# Mutating a minibinder against an EthD domain-containing protein

The target, an EthD domain-containing protein from Nocardiaceae: MTAKRLMLLATYNISKDRTEEEYDEFCREVDTPFYNSIPGVVRYSNWKVVEENLGSVGFKYIDFIVVEGDEPFKMFEDNQKIKDFIVKWEEQWAEFGTDEQYLGKNYQIVKLEEVAAPD

The starting minibinder: MLTKEEVVEYSKAILLYFVKNSKNEKFVEKAREARAKVFNKPSEEEAIKQLKKVMDKYPEEFEKSFKKLLELVKSERVRELLEEVKKLVEEA

Here is the predicted structure of the unmutated complex.
Amino acid sequence: MTAKRLMLLATYNISKDRTEEEYDEFCREVDTPFYNSIPGVVRYSNWKVVEENLGSVGFKYIDFIVVEGDEPFKMFEDNQKIKDFIVKWEEQWAEFGTDEQYLGKNYQIVKLEEVAAPD
Amino acid sequence: MLTKEEVVEYSKAILLYFVKNSKNEKFVEKAREARAKVFNKPSEEEAIKQLKKVMDKYPEEFEKSFKKLLELVKSERVRELLEEVKKLVEEA
């Protein structure tokens, strides 16, 4: 009863120098296996925007990571493997943001609490 | 005036720009090392320290790459904040 289940949602674009096919393969072969192997990660999945009904949301990709534990988001501060992975991912894949709210990173992180779910 | 969090975040952005956009391999490696250290210890003191090391070792490439970053950024407010970070590093 001490474990909390939370979700982190990331929205972003990838570097213009990389293709969707390259990133799809990275997600299947490297990214999802990496995160799903980490203790405390319940489910990690990568998603691509395929349709927008009212203009552009401004990002092509969404990642969902469901985590559990006493302080489930603390792994992103404390786990050296996660920190090293993110450093490399930003260098190799992320679009370099030039807008005020995205400078240097072209992604946003939203931390979510589960309100309700099916049994 | 820059907050401590802004110093850290803009410093990481500057270093990432250096890594992604400079053709000078030694400068890139120094910037990559510096960025990893700021990422691992995200404090104002560490950010300034690491940028200072890059600036002191590669002053000409630092200036060249920093000017290119300023040209790329469209927000005048962001350019001002980047200049404030650089000034803090120069004065360190």
């Amino acid at each position: 009863m001490t474990a909390k289940r939370l979700m982190l949602l990331a929205t972003y674009n990838i570097s213009k120098d990389r293709t969707e096919e390259e990133y799809d393969e990275f997600c299947r072969e490297v990214d999802t296996p990496f995160y799903n192997s980490i203790p405390g990660v319940v489910r990690y999945s990568n998603w691509k925007v395929v349709e927008e009904n009212l203009g552009s949301v401004g990002f092509k990709y969404i990642d969902f990571i469901v985590v559990e534990g006493d302080e489930p988001f603390k792994m992103f501060e404390d786990n050296q493997k996660i920190k090293d992975f993110i450093v490399k991912w930003e260098e190799q894949w992320a679009e370099f943001g030039t807008d005020e709210q995205y400078l240097g990173k072209n992604y946003q992180i939203v931390k979510l609490e589960e309100v309700a779910a099916p049994d | 005036m820059l907050t401590k969090e802004e110093v850290v975040e803009y410093s990481k952005a500057i270093l990432l720009y250096f890594v992604k956009n400079s053709k000078n391999e030694k400068f890139v490696e120094k910037a990559r090392e510096a960025r990893a250290k700021v990422f691992n210890k995200p404090s104002e003191e560490e950010a300034i320290k690491q940028l200072k090391k890059v600036m002191d070792k590669y002053p000409e490439e630092f200036e060249k790459s920093f000017k290119k970053l300023l040209e790329l950024v469209k927000s005048e407010r962001v350019r001002e904040l980047l200049e404030e970070v650089k000034k803090l590093v120069e004065e360190a």

All structures here were generated by a model, and their binding effects were predicted rather than measured.

## 1. L16N, N40Y and R77K

Together, L16N, N40Y and R77K were predicted to be very unfavorable for binding compared with the reference, the best design so far (here, the start). The candidate could not be placed reliably. Binder Leu16 had rested against target Glu91 and Phe96, while Asn40 hydrogen-bonded to target Gln80 and Lys83. A polar asparagine may make a poor neighbor for the Phe96 ring.

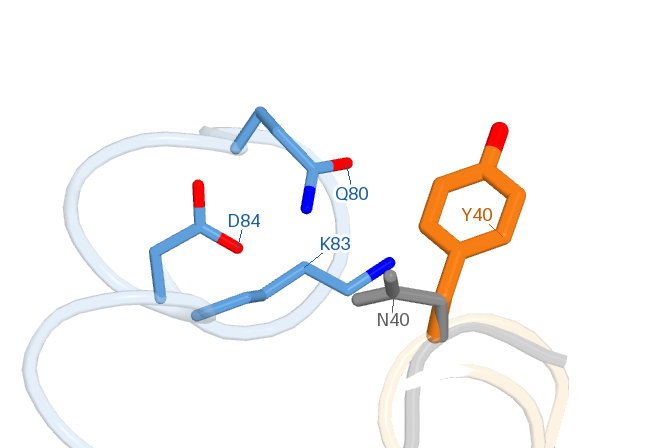
N40Y overlaid on the reference pose near target Gln80, Lys83 and Asp84, with the old side chain gray, the new one orange and target residues blue. Throughout, dashed lines are the polar contacts of just the one model drawn; some don't hold up in repeat predictions, and the text doesn't count them.

## 2. Y10W, R32M and L82F

The binder with Y10W, R32M and L82F was a much weaker predicted hit, and its position was uncertain. Binder Tyr10 and Leu82 had both touched target Leu103, so enlarging them together may have crowded it. Methionine also lacks the charge behind Arg32's salt bridge to target Glu91.

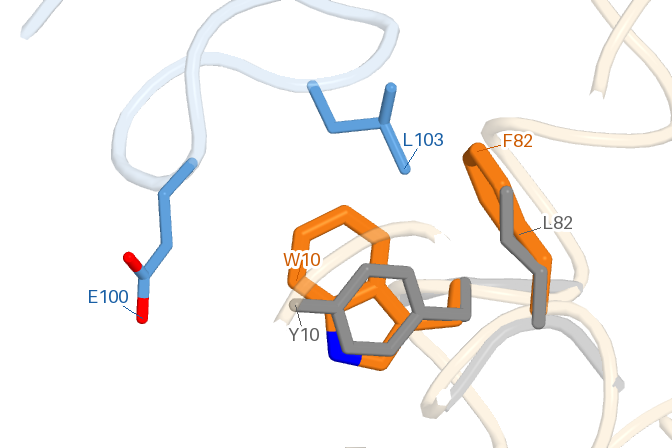
Y10W and L82F overlaid on the reference pose near target Glu100 and Leu103.

## 3. R35K, L69A and V78F

With R35K, L69A and V78F, the modelled interaction lost a great deal of strength. On helix 2, Lys35 kept the salt bridge to target Glu90 but dropped arginine's hydrogen bond to the Val87 backbone. The short Ala69 no longer reached target Phe96. Phe78 lay against target Thr98, Asp99 and Glu100, and the binder shifted, losing contacts with target Leu103.

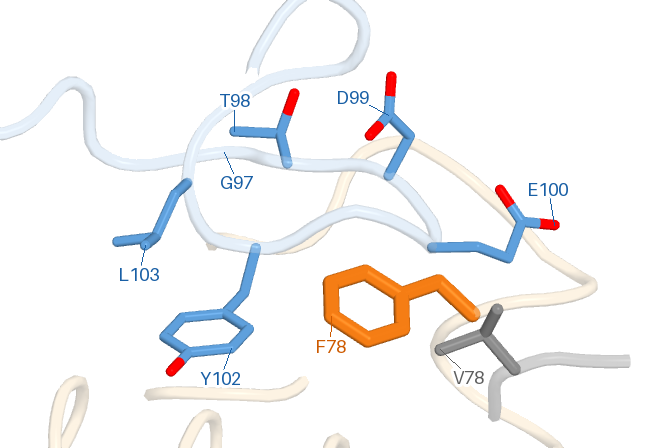
V78F beside target Thr98, Asp99, Glu100 and Leu103.

## 4. A13G, Y17W and V73P

A13G, Y17W and V73P were computed to be strongly unfavorable, and no dependable pose emerged. On helix 1, Ala13 had touched target Leu103 and Tyr17 had touched target Phe96. Glycine removes a side chain and tends to loosen helices, while proline may have constrained the binder loop at position 73.

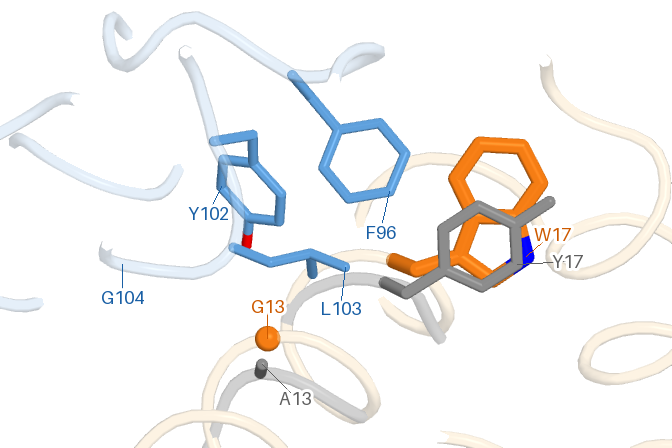
A13G and Y17W near target Phe96, Tyr102 and Leu103.

## 5. A13L, R35Q and F39Y

A13L, R35Q and F39Y gave a far weaker predicted hit with no trustworthy placement. Neutral glutamine cannot reproduce Arg35's salt bridge to target Glu90, which may have mattered. The other mutations added bulk where Ala13 had met target Leu103 and a hydroxyl where Phe39 had met target Lys83, Ile86 and Val87.

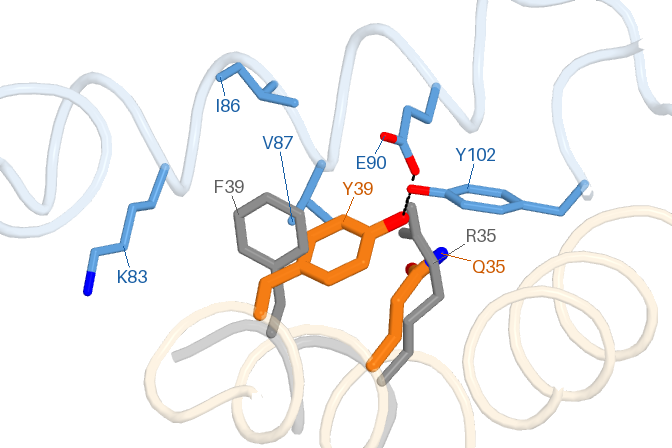
F39Y and R35Q near target Lys83, Ile86, Val87 and Glu90.

## 6. Y17F, K74I and R77K

The Y17F, K74I and R77K variant lost predicted strength against the reference. Phe17 still met target Phe96, and Lys77 preserved the salt bridge to target Glu100. Ile74 gave up only a glancing contact with target Thr98. The clearer losses lay elsewhere: binder Leu72 left target Phe96 and Thr98, and binder Glu9 lost its salt bridge to target Lys105.

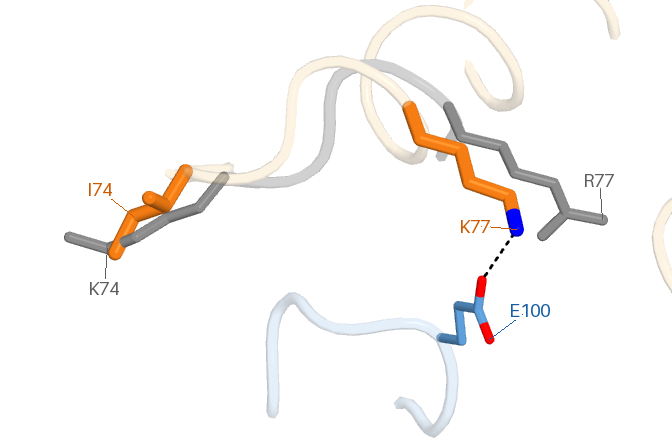
R77K and K74I with target Glu100.

## 7. E9R, R32M and N40S

E9R, R32M and N40S were predicted to be highly unfavorable, leaving the pose unresolved. Arg9 put a positive charge where glutamate had paired with target Lys105, and Met32 could not form a salt bridge with target Glu91. Serine also shortened the side chain that had reached target Gln80. Any of these could have contributed.

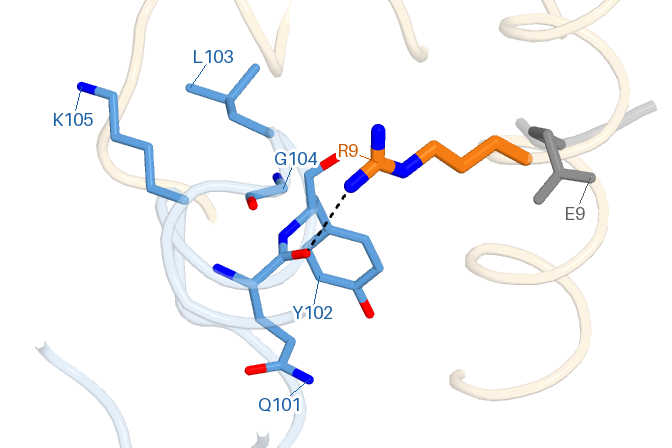
E9R near target Tyr102, Leu103 and Lys105.

## 8. A13L, Y17F and V19I

The binder carrying A13L, Y17F and V19I was a much weaker hit in the model. Leu13 met target Phe96 and Tyr102 instead of Leu103, while Phe17 and Ile19 kept their respective target partners, Phe96 and Glu91. Elsewhere, Glu9 lost target Lys105, Tyr10 lost target Leu103, and Lys20 lost its hydrogen bond to the target's Glu90 backbone. The new hydrophobic contacts apparently did not compensate.

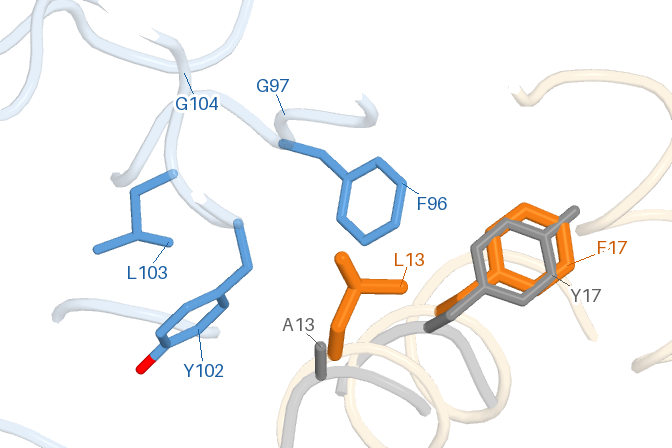
A13L and Y17F near target Phe96, Tyr102 and Leu103.

## 9. E9F, Y10L and R77H

With E9F, Y10L and R77H, the computed interaction weakened sharply. Phe9 traded the salt bridge with target Lys105 for contact with Tyr107, and Leu10 only grazed target Leu103. His77, shorter than arginine and mostly uncharged, no longer held target Glu100. Losing these charge pairs probably outweighed the packing gained.

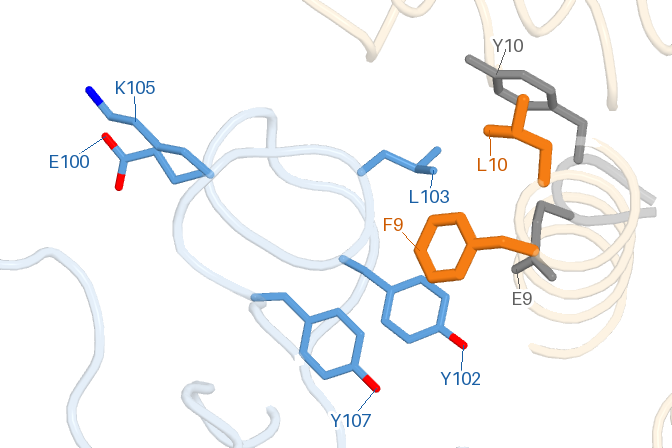
E9F and Y10L near target Leu103, Lys105 and Tyr107.

## 10. K20H, V73T and R77P

K20H, V73T and R77P were very unfavorable for predicted binding, and the model settled on no reliable pose. Binder Lys20 had hydrogen-bonded to the backbone of target Glu90, Glu91 and Ala94, an arrangement the shorter histidine would struggle to copy. Proline removed the charge facing target Glu100 and may have disturbed helix 5. Val73 had been peripheral.

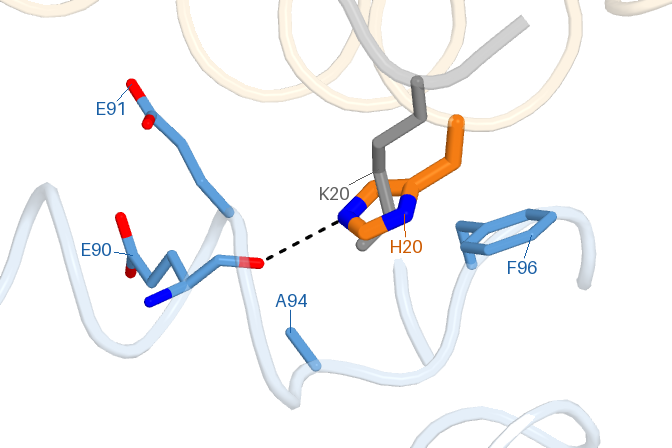
K20H near target Glu90, Glu91, Ala94 and Phe96.

## 11. A13N, F39Y and R77E

A13N, F39Y and R77E made a weaker predicted hit. Asn13 added a hydrogen bond to the target's Leu103 backbone, and Tyr39 retained the contacts with target Lys83, Ile86 and Val87. Glu77, however, reversed the charge opposite target Glu100 and lost the salt bridge. Neighboring Val78 lost Glu100 too, consistent with repulsion between the acids.

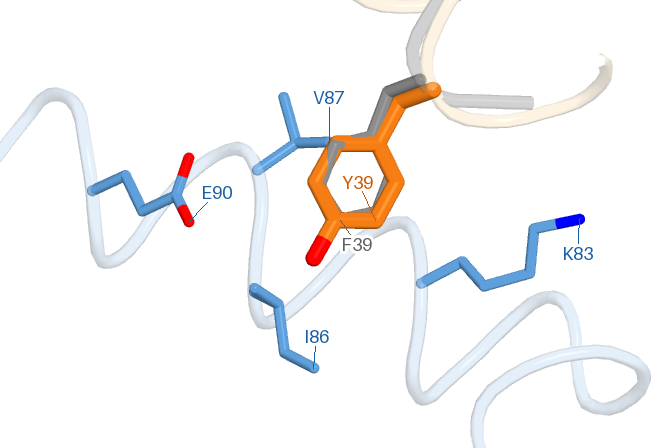
F39Y beside target Lys83, Ile86, Val87 and Glu90.

## 12. E9Y, A13M and L72V

The interaction made by the E9Y, A13M and L72V variant gained predicted strength, and this candidate became the reference. Tyr9 gave up the salt bridge to target Lys105 but lay against target Tyr102 and hydrogen-bonded to its backbone. Met13 switched from target Leu103 to Phe96 and Tyr102, rings well suited to its flexible, hydrophobic side chain. The smaller Val72 kept target Thr98 but released Phe96.

Binder Lys12 and Leu16 also gathered around target Tyr102, which may have offset the backbone hydrogen bonds Lys20 lost. Leu13 had reached the same rings in candidate 8 with the opposite result, so those contacts alone do not explain the gain.

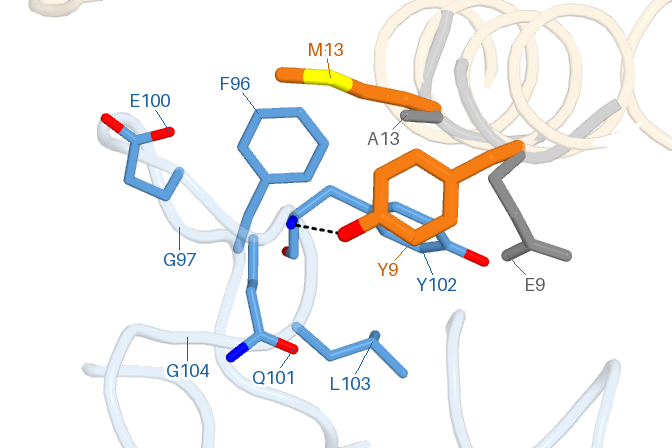
A13M and E9Y near target Phe96, Tyr102 and Leu103.

## 13. F39L, V72D and K74Y

Against the new reference, F39L, V72D and K74Y were predicted to be strongly unfavorable, with no credible pose. Leucine shrank the side chain resting on target Val87 and Glu90. Asp72 put a charge where valine had met target Thr98, and Tyr74 added a ring where lysine had touched target Asp99. More negative charge plausibly suits this acidic loop poorly.

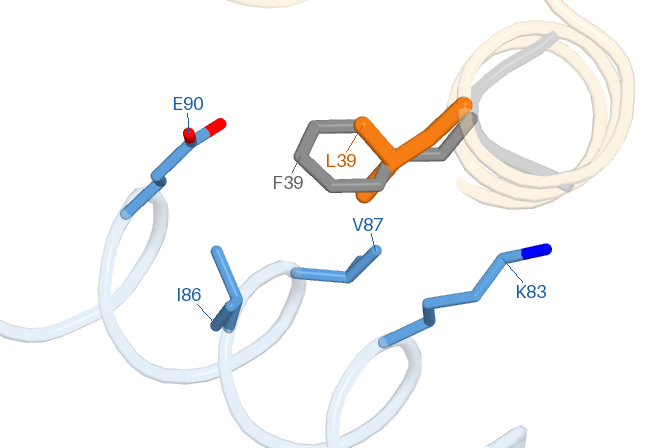
F39L near target Lys83, Ile86, Val87 and Glu90.

## 14. M13W, N40A and K74S

The binder with M13W, N40A and K74S was a stronger predicted hit and took over as the reference. Trp13 kept target Phe96 and Tyr102, extended to Glu100 and Gln101, and hydrogen-bonded to the Gly97 backbone. Tryptophan's broad ring and NH group seem a good match for a loop offering both aromatic side chains and backbone oxygens.

In the binder's own loop, Ser74 preserved the backbone-to-backbone hydrogen bond with target Thr98 and added bonds to the Thr98 backbone and Asp99. Ala40 lost asparagine's side-chain bond to target Lys83 but kept the backbone one. The credit cannot be divided among these mutations.

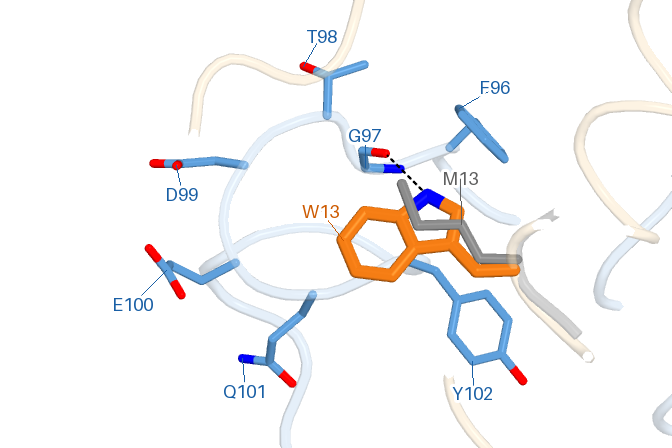
M13W beside target Phe96, Gly97, Glu100, Gln101 and Tyr102.

## 15. Y9W, K12R and R32M

With Y9W, K12R and R32M, the modelled interaction lost much of its strength, and the binder adopted a different pose. Positions 9 and 12 both left target Tyr102: Trp9 met Phe96 instead, and Arg12 merely brushed Gly97. Met32 lost target Glu91. Tryptophan may have been unable to reproduce tyrosine's hydrogen-bond geometry.

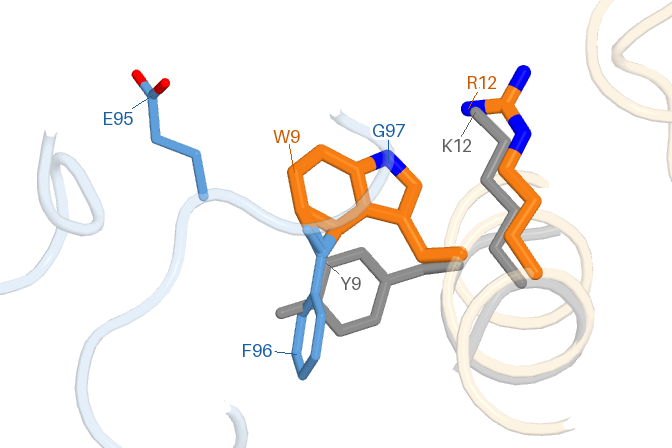
Y9W and K12R near target Glu95, Phe96 and Gly97, with the old binder overlaid on the new pose.

## 16. L16Y, R35D and S74D

L16Y, R35D and S74D were computed to be very unfavorable, and the placement was unreliable. Asp35 and Asp74 introduced acids where the reference had bonded to target Glu90 and Asp99, inviting repulsion. Tyrosine may also have overfilled Leu16's space among target Glu91, Phe96 and Tyr102.

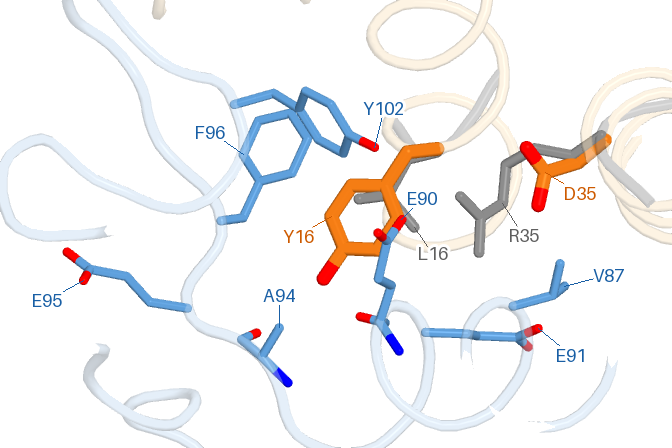
L16Y and R35D overlaid on the reference pose near target Glu90, Glu91, Phe96 and Tyr102.

## 17. L16I, R35N and P42F

L16I, R35N and P42F produced a far weaker predicted hit with a shifted pose. Ile16 left the target's Phe96 and Tyr102 rings for Glu90, while Asn35 reduced the salt bridge with target Glu90 to a hydrogen bond. Phe42 found target Tyr107, Gln108 and Ile109, but Trp13 lost target Gly97 and Glu100. The new patch apparently could not replace the old fit.

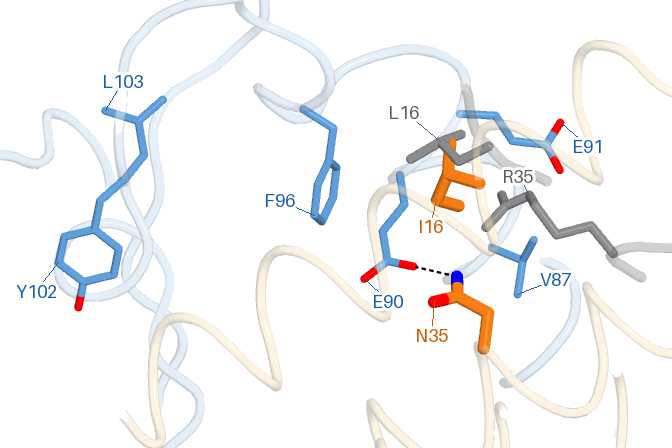
L16I and R35N near target Glu90, Glu91, Phe96 and Tyr102.

## 18. W13L, K20R and V78N

The W13L, K20R and V78N variant lost a great deal of predicted strength and could not be positioned with confidence. Leucine lacks tryptophan's reach and its donor for the target's Gly97 backbone. Arginine enlarged the side chain beside target Glu91 and Phe96, and asparagine replaced the nonpolar valine against target Glu100. Their separate effects remained unclear.

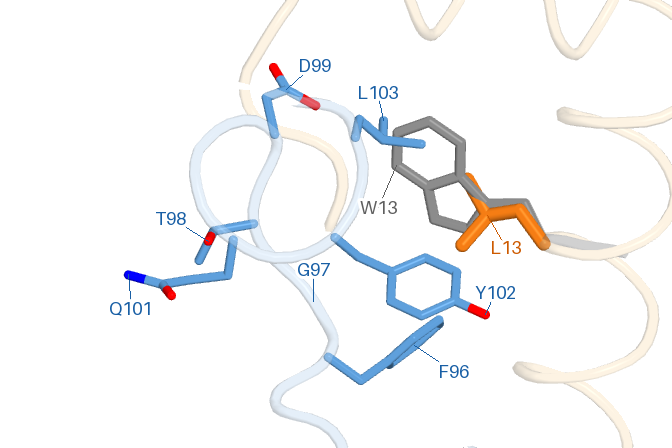
W13L near target Phe96, Gly97, Gln101 and Tyr102.

## 19. Y9L, V19I and E44K

Y9L, V19I and E44K were predicted to be highly unfavorable. Leu9 touched target Leu103, giving up both packing and hydrogen bonding with Tyr102. Ile19 still met target Glu91, and position 44 had no lasting contact before or after. Trp13 also lost target Gly97 and Glu100, suggesting that Tyr9 had helped seat it.

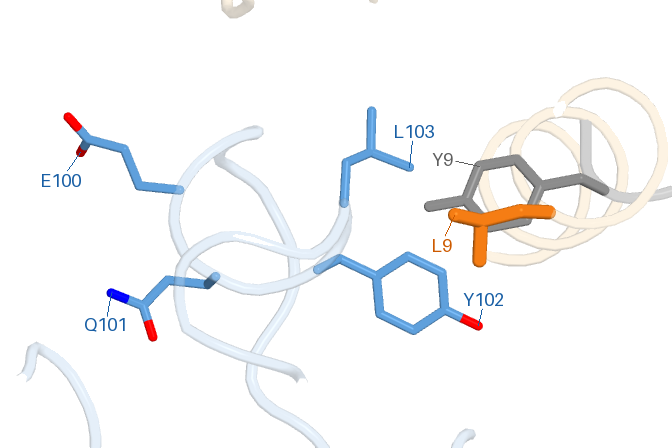
Y9L near target Glu100, Gln101, Tyr102 and Leu103.

## What the predictions favor

Candidate 14 was the best overall, carrying E9Y, A13W, N40A, L72V and K74S relative to the start. It was predicted to bind far better than the start, through a confidently modelled interface.

Its sequence: MLTKEEVVYYSKWILLYFVKNSKNEKFVEKAREARAKVFAKPSEEEAIKQLKKVMDKYPEEFEKSFKKLLEVVSSERVRELLEEVKKLVEEA

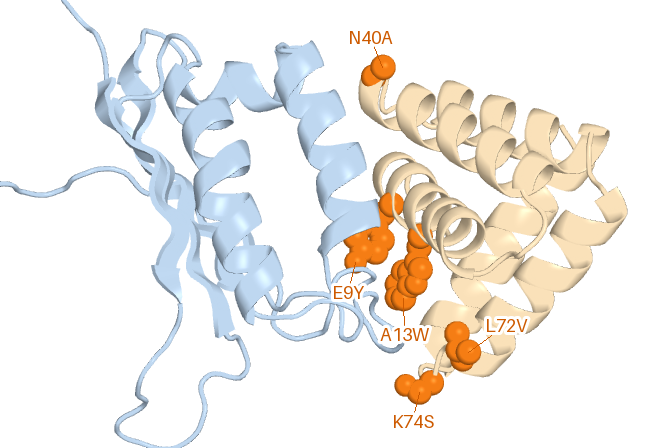
The final complex, with the target pale blue, the binder pale orange and side chains that differ from the start as orange spheres.

Because mutations came in groups, these preferences are inferences. The predictions favor a helix 1 that covers target Phe96 and Tyr102, with hydrogen-bonding aromatics at positions 9 and 13 (tyrosine and tryptophan) and leucine at 16. Binder Lys12, Tyr17, Lys20 and Leu69 surround that patch. The original contacts with target Leu103 and Lys105 proved dispensable in this arrangement.

Around the patch, the predictions favor positive charge: binder Arg32, Arg35 and Arg77 paired with target Glu91, Glu90 and Glu100. They also favor Phe39 against target Val87, compact valines at 72 and 78, and a small polar serine at 74 bonding to target Thr98 and Asp99.

The predictions argue against acids facing the target's acidic residues, against removing those arginines, and against trading the fit around target Phe96 and Tyr102 for new contacts elsewhere.